# Reshaping a nanobody interface against Pseudomonas EthD

The target was the EthD protein from Pseudomonas.

Target sequence: MKQVVVVYGTPADTQAFERHYREVHVPLVKQMPNLAKFEASITSTATAQKDWHAIAVLSFRNQEEMDASLSSHAGVAAVEDVSNFASGGCQIYTCEFESF

Starting nanobody, numbered sequentially along the chain: DVQLVESGGGLVQPGGSLRLSCAASGFTFSDYTMGWFRQAPGKEREFIGAINRGGIVTFYAVSVKGRFTISRDNSKNTLYLQMNSLRPEDTAVYYCAAGKSFFLYEDNVDYWGQGTLVTVSS

Structure prediction before any mutation:
Amino acid sequence: MKQVVVVYGTPADTQAFERHYREVHVPLVKQMPNLAKFEASITSTATAQKDWHAIAVLSFRNQEEMDASLSSHAGVAAVEDVSNFASGGCQIYTCEFESF
Amino acid sequence: DVQLVESGGGLVQPGGSLRLSCAASGFTFSDYTMGWFRQAPGKEREFIGAINRGGIVTFYAVSVKGRFTISRDNSKNTLYLQMNSLRPEDTAVYYCAAGKSFFLYEDNVDYWGQGTLVTVSS
Repeated sequence: MKQVVVVYGTPADTQAFERHYREVHVPLVKQMPNLAKFEASITSTATAQKDWHAIAVLSFRNQEEMDASLSSHAGVAAVEDVSNFASGGCQIYTCEFESF
Repeated sequence: DVQLVESGGGLVQPGGSLRLSCAASGFTFSDYTMGWFRQAPGKEREFIGAINRGGIVTFYAVSVKGRFTISRDNSKNTLYLQMNSLRPEDTAVYYCAAGKSFFLYEDNVDYWGQGTLVTVSS
């Protein structure tokens, strides 16, 4: 499995972030082809060691399916929607999770 | 005519910083994902990082994460790369790239710059 991990910085309005994420962003991400799993932590919990607001993890079967998904119309639309709610910015990583 | 023109390269000591700029013309800059690649002597060109059309979403290669920051100013049609904590292995020609997909690969980049040389040496 290949994962895309999205780390969001603290937005100007955390409640607006959560509403847009649930109501607009999630439906857009769900239109992405080849998406095997989509999980996110978007409810803010303040801690002294936390310098991020939210994390999302998208799973794909392999690199080829991930690349095709992110290059699709739906993938581009999902990435560009981030500018509508993530005023604190967002960073994307790719990786492969191991289960122990 | 589409042009991407990098500037700001030069010689810097290890641990130093540089800021690269990429001036774009001849296309609608805000319709493109922008990114940076680099090519060290004798090596394949490698991806450094990318930034989405709105300037909010960034993605970095592991080798530069935490040291390099990509930004863009759509009003000036300019892409930036802030390089901090530079190491000798960062010595390369740095290329500006434009494409439609957020993940940029050699084969899906629509426009390349000519490159600017960064040398990190004592």

However plausible, all structures and binding effects described here were computed, not measured.

## Candidate 1

V57P + Y105R was predicted to bind far worse than the starting nanobody, the first template. Binder Val57, in CDR2, had nestled against target Val79, Val82, Cys90 and Ile92, while Tyr105, in CDR3, had hydrogen-bonded to target Asp67. No reliable binding arrangement emerged, perhaps because proline distorted the CDR2 backbone.

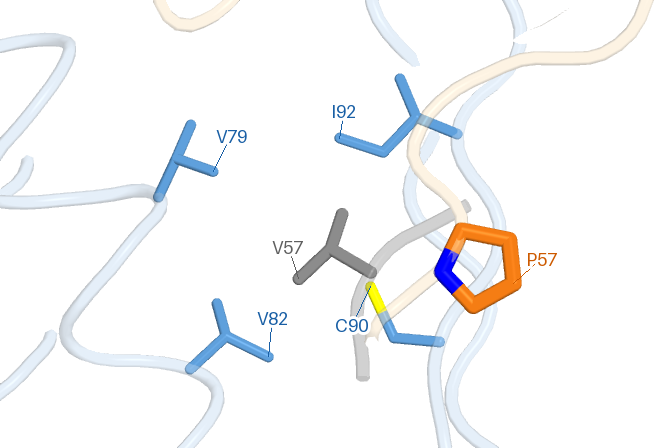
V57P overlaid on the template's pose (old side chain gray, new orange), with target Val79, Val82, Cys90 and Ile92 in blue. Dashes in these pictures mark polar contacts in a single prediction; the text counts only contacts that most of the models share.

## Candidate 2

With T58V + F102R, predicted affinity fell sharply, and the binder could not be placed with confidence. Its Thr58 had paired backbones with target Cys90 and Ile92 and made another hydrogen bond to the Cys90 backbone. Valine lacks the hydroxyl for that extra bond, while arginine introduced charge where binder Phe102 had met hydrophobic target Val79 and Ile92. Either swap could have been responsible.

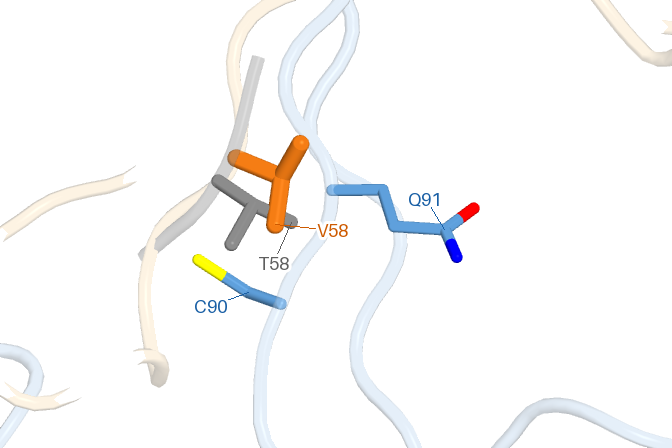
T58V beside target Cys90 and Gln91.

## Candidate 3

V57P + S101R + F102H was predicted to impair binding severely. The swaps altered two hydrophobic binder residues that had touched target Val79 and Ile92, and removed the serine bonded to target Ser71. Without a dependable model of the complex, their effects could not be separated.

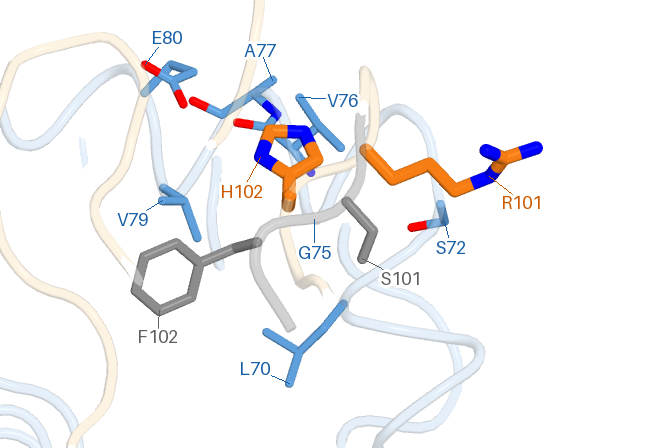
F102H and S101R overlaid on the template's pose, near target Leu70, Val76, Val79 and Glu80.

## Candidate 4

With G54N + S101R + D107F, the modelled interface improved. Binder Asn54 hydrogen-bonded to target Ser83, which glycine had only grazed, and Phe107 rested on target Ser71, whereas aspartate had lacked a steady partner. Arg101 gave up serine's bond to Ser71 and merely brushed target His73 and Val76.

The binder also shifted. Its Asn52 and Arg53 lost hydrogen bonds to target Glu80, but its Leu104 reached target Leu70 and its Tyr60 paired backbones with target Ile92. The longer strand pairing may have helped. This candidate became the template.

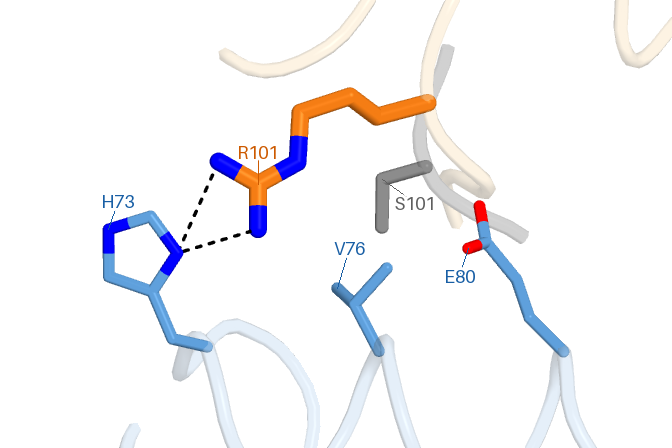
S101R near target His73, Val76 and Glu80, with the earlier binder overlaid on the new pose.

## Candidate 5

Predicted affinity rose with R53N + I56L. Binder position 53 surrendered its salt bridge to target Glu80, but Arg101 formed one instead, plausibly compensating. Leu56 kept the backbone bond to target Cys90 and the contact with Ser83, while trading Ala86 for Ser87 and Gly89 in the target's loop. Although binder Thr58 lost its extra bond to Cys90, both swaps were carried forward.

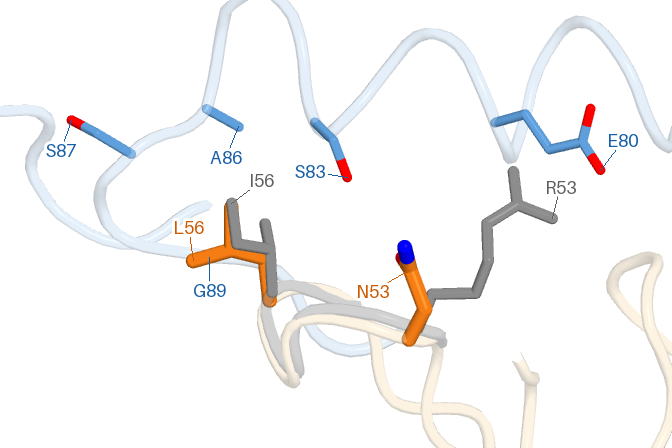
I56L and R53N with target Glu80, Ser83, Ala86, Ser87 and Gly89.

## Candidate 6

L56Y + V57W was predicted to bind much worse, and yielded no credible complex. Binder Leu56 had lain along the target's loop, and Val57 against target Val82, Cys90 and Ile92. Two large aromatic rings may have been too bulky to let the backbones meet.

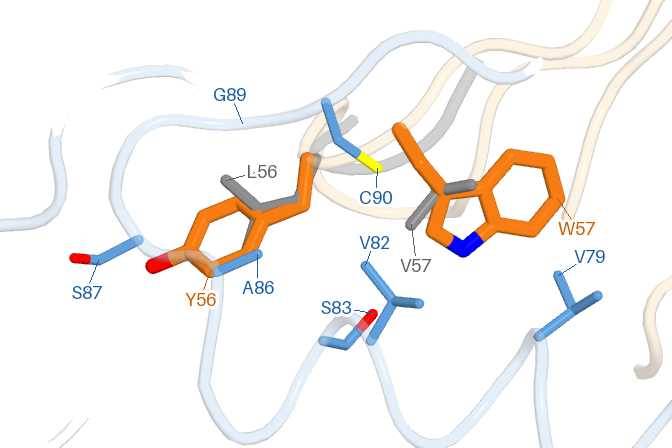
L56Y and V57W near target Val79, Val82, Ser83 and Cys90.

## Candidate 7

N54W + L56G + F107P sent predicted affinity steeply down. The binder lost the side chains that had bonded to target Ser83, covered the neighboring loop and leaned on Ser71. Glycine loosens a backbone and proline restricts it, so loop shapes may also have changed, but the new contacts could not be established.

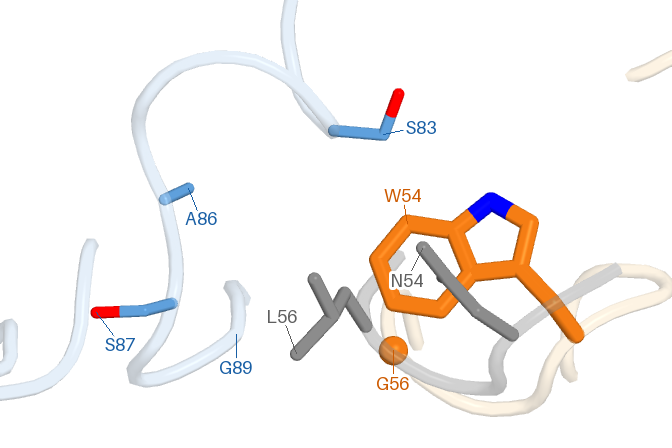
L56G and N54W beside target Ser83, Ala86, Ser87 and Gly89.

## Candidate 8

The modelled interface deteriorated with N52S + F102E. Binder Asn52 had hydrogen-bonded to target Ser83, whereas the shorter serine found no lasting partner. Glu102 still touched target Val79, as phenylalanine had. Binder Phe103 gained target Leu70, but Phe59 lost target Leu70 and Thr94, and Leu56 lost target Ser87. The losses apparently outweighed the gain.

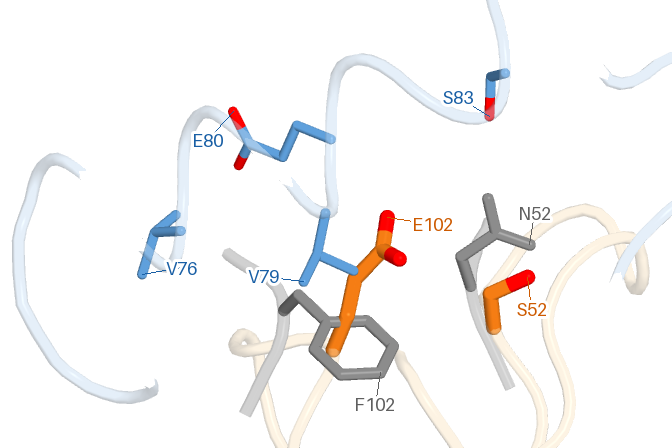
F102E and N52S with target Val76, Val79, Glu80 and Ser83.

## Candidate 9

L56I + V57L + Y105F was predicted to impair binding greatly, and left the binder's placement uncertain. Phenylalanine lacks the hydroxyl with which binder Tyr105 presumably bonded to target Asp67. That offered one explanation, although the other swaps also reshaped the side chains beside target Cys90.

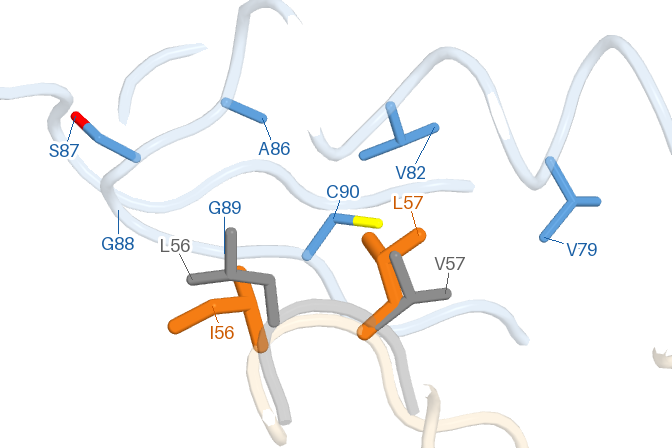
L56I and V57L overlaid on the template's pose, near target Val82, Ala86, Gly89 and Cys90.

## Candidate 10

V57L + F102E was predicted to bind better and became the template. Binder Leu57 retained valine's contacts with target Val82, Cys90 and Ile92, and Glu102 touched target Glu80 as well as Val79. Elsewhere, binder Phe103 gained target Leu70 and Ile92, and binder Val62 reached target Cys95. This added hydrophobic burial may have outweighed the loss of hydrogen bonds from binder Asn52 and Asn54 to target Ser83.

Each swap had already appeared in a rejected candidate, a reminder that a combination's outcome says little about any one member.

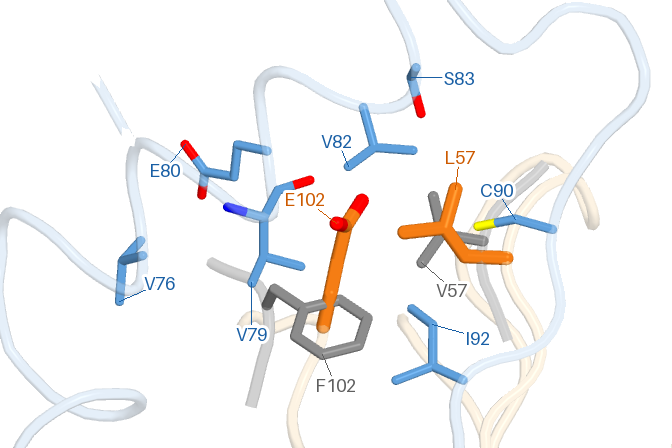
V57L and F102E among target Val79, Glu80, Val82, Cys90 and Ile92.

## Candidate 11

With E102F + E106Y, predicted affinity dropped steeply, and no trustworthy arrangement was found. Binder Glu102 had lain against target Val79 and Glu80, while Glu106 had made no stable contact. Earlier templates had accommodated Phe102, so the contacts offered no simple explanation.

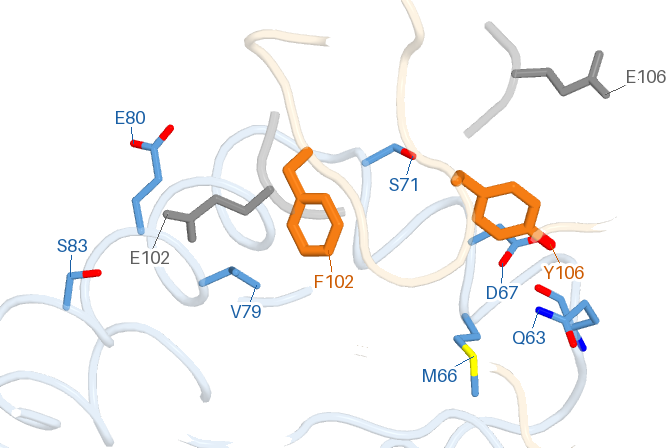
E102F and E106Y overlaid on the template's pose, near target Asp67, Ser71, Val79 and Glu80.

## Candidate 12

N54H + T58L was predicted to bind far worse, with no convincing fit to the target. Binder Asn54 had only skimmed target Ser83, but Thr58 had paired with the target strand and regained its extra bond to Cys90. As in candidate 2, losing threonine's hydroxyl was a plausible cause.

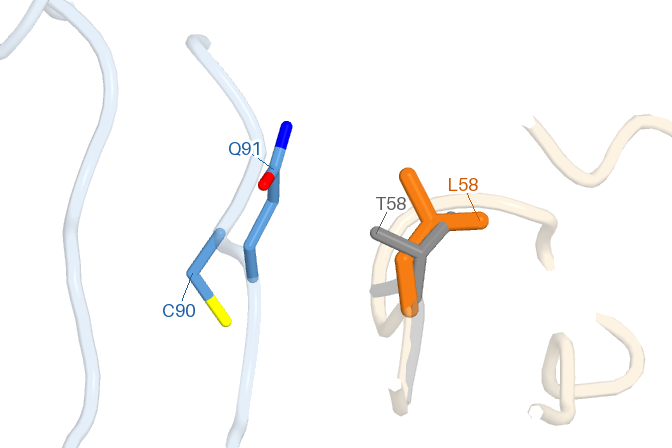
T58L beside target Cys90 and Gln91.

## Candidate 13

N53R + E102F caused a large fall in predicted affinity, although both swaps restored starting residues. Binder Asn53 had lacked a steady partner, and Glu102 had touched target Val79 and Glu80. No reliable complex showed why the original residues fared poorly in this setting.

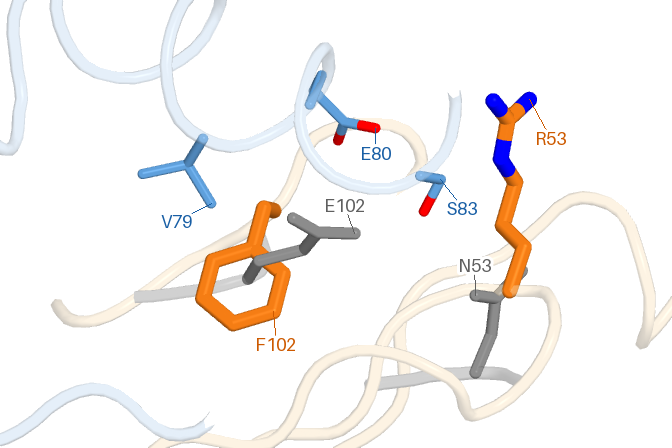
E102F and N53R near target Val79, Glu80 and Ser83.

## Candidate 14

With N53R + E106Y, the modelled interface deteriorated greatly. Neither position held a steady target contact before or after, and binder Phe103 slipped off target Thr94. So small a change in contacts did not explain the size of the decline.

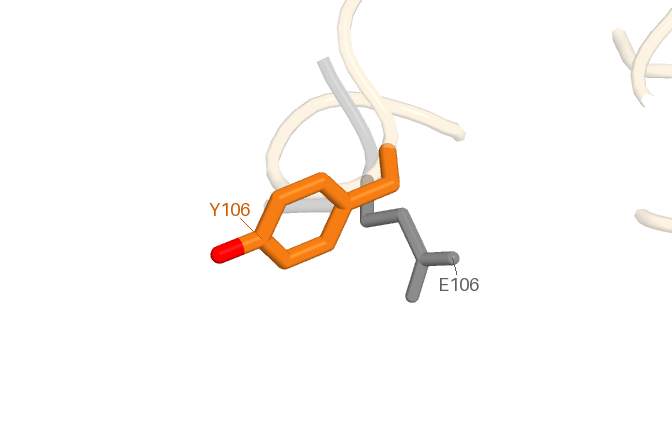
E106Y, with no target residue close enough to draw.

## Candidate 15

E102F + Y105H was predicted to impair binding heavily. Binder Phe102 touched target Val79 and exchanged Glu80 for Ile92, while target Thr94 passed from binder Phe103 to Phe59. His105 lost tyrosine's hydrogen bond and packing with target Asp67, suggesting that the shorter side chain could not anchor CDR3 to that helix.

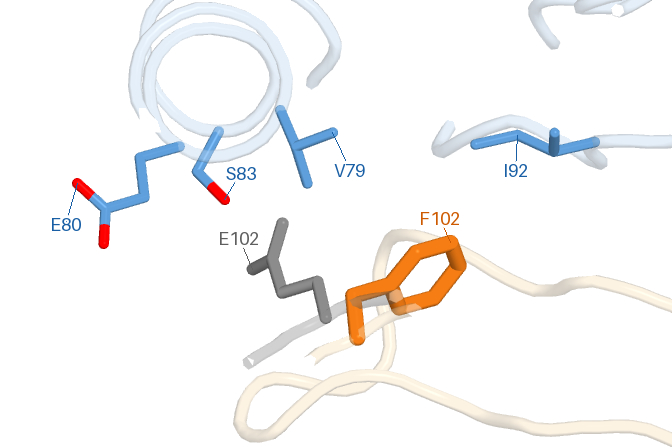
E102F with target Val79, Glu80, Ser83 and Ile92.

## Candidate 16

N53R + L57V + E106Y was predicted to bind much worse. Binder Arg53 recovered its salt bridge to target Glu80, and Val57 kept leucine's partners, but Phe103 lost target Ile92 and Thr94. An added charge pair apparently could not offset the other changes.

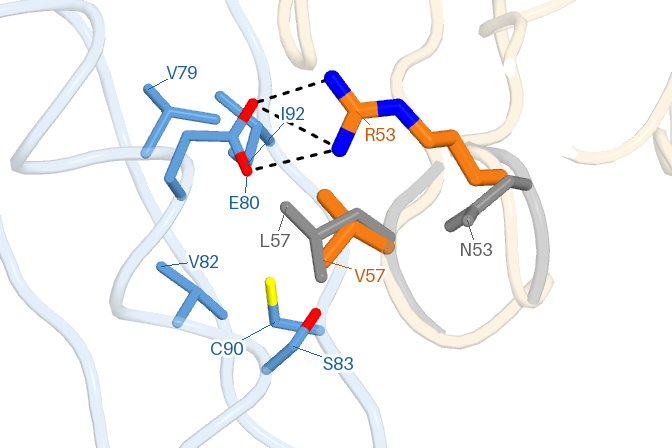
L57V and N53R near target Glu80, Val82, Cys90 and Ile92.

## Candidate 17

F59I + F103M made the modelled interface deteriorate severely. Binder Ile59 still touched target Ile92, but Met103 only grazed Leu70 and Val79, where phenylalanine had spanned target Leu70, Val79, Ile92 and Thr94. Binder Leu56 and Leu57 also lost some packing, and Tyr105 its bond to target Asp67. The broad, rigid ring at 103 may have braced the surrounding interface.

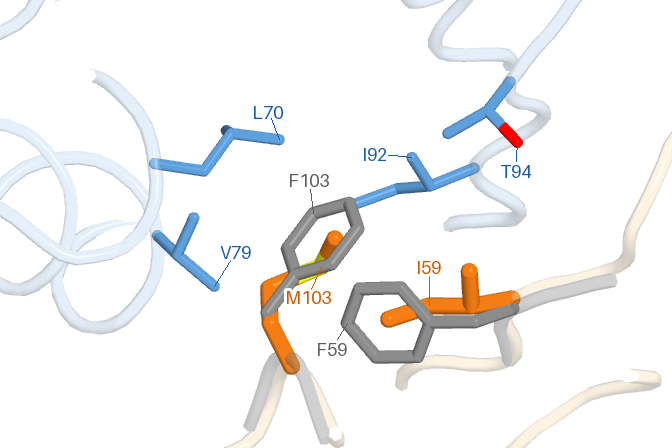
F103M and F59I with target Leu70, Val79, Ile92 and Thr94.

## What the predictions favor

Candidate 10 was the best design, carrying R53N + G54N + I56L + V57L + S101R + F102E + D107F. It was predicted to bind far better than the start, with moderate confidence in its modelled interface.

Final sequence: DVQLVESGGGLVQPGGSLRLSCAASGFTFSDYTMGWFRQAPGKEREFIGAINNNGLLTFYAVSVKGRFTISRDNSKNTLYLQMNSLRPEDTAVYYCAAGKREFLYEFNVDYWGQGTLVTVSS

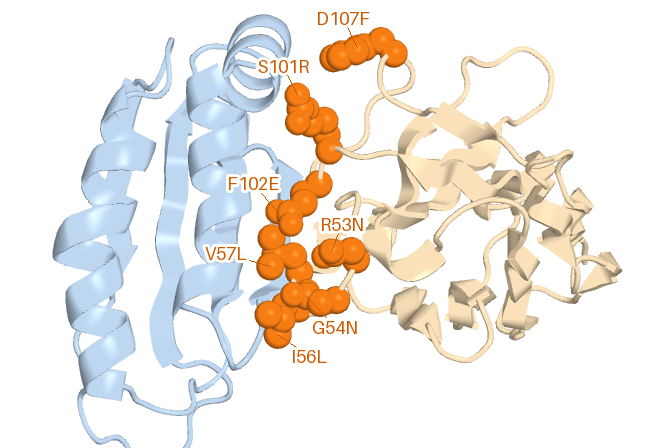
The final complex, with the target pale blue, the binder pale orange and the changed side chains as orange spheres.

Against EthD, the predictions favored a binder whose backbone at 56, 58 and 60 paired with the target strand at Cys90 and Ile92, supported by threonine's hydroxyl at 58 and medium aliphatic side chains, here leucines, at 56 and 57. In CDR3, they favored Phe103 bridging the target's helices and strand, Tyr105 bonding to target Asp67, and Arg101 pairing with target Glu80. Glutamate at 102 was favored in combination with Leu57.

The predictions argued against proline at 57, paired aromatics at 56 and 57, glycine at 56, replacing Thr58, Phe103 or Tyr105, and adding Arg53, Phe102 or Tyr106 to the final template. Because no swap was tried alone, each preference remained an inference from combinations.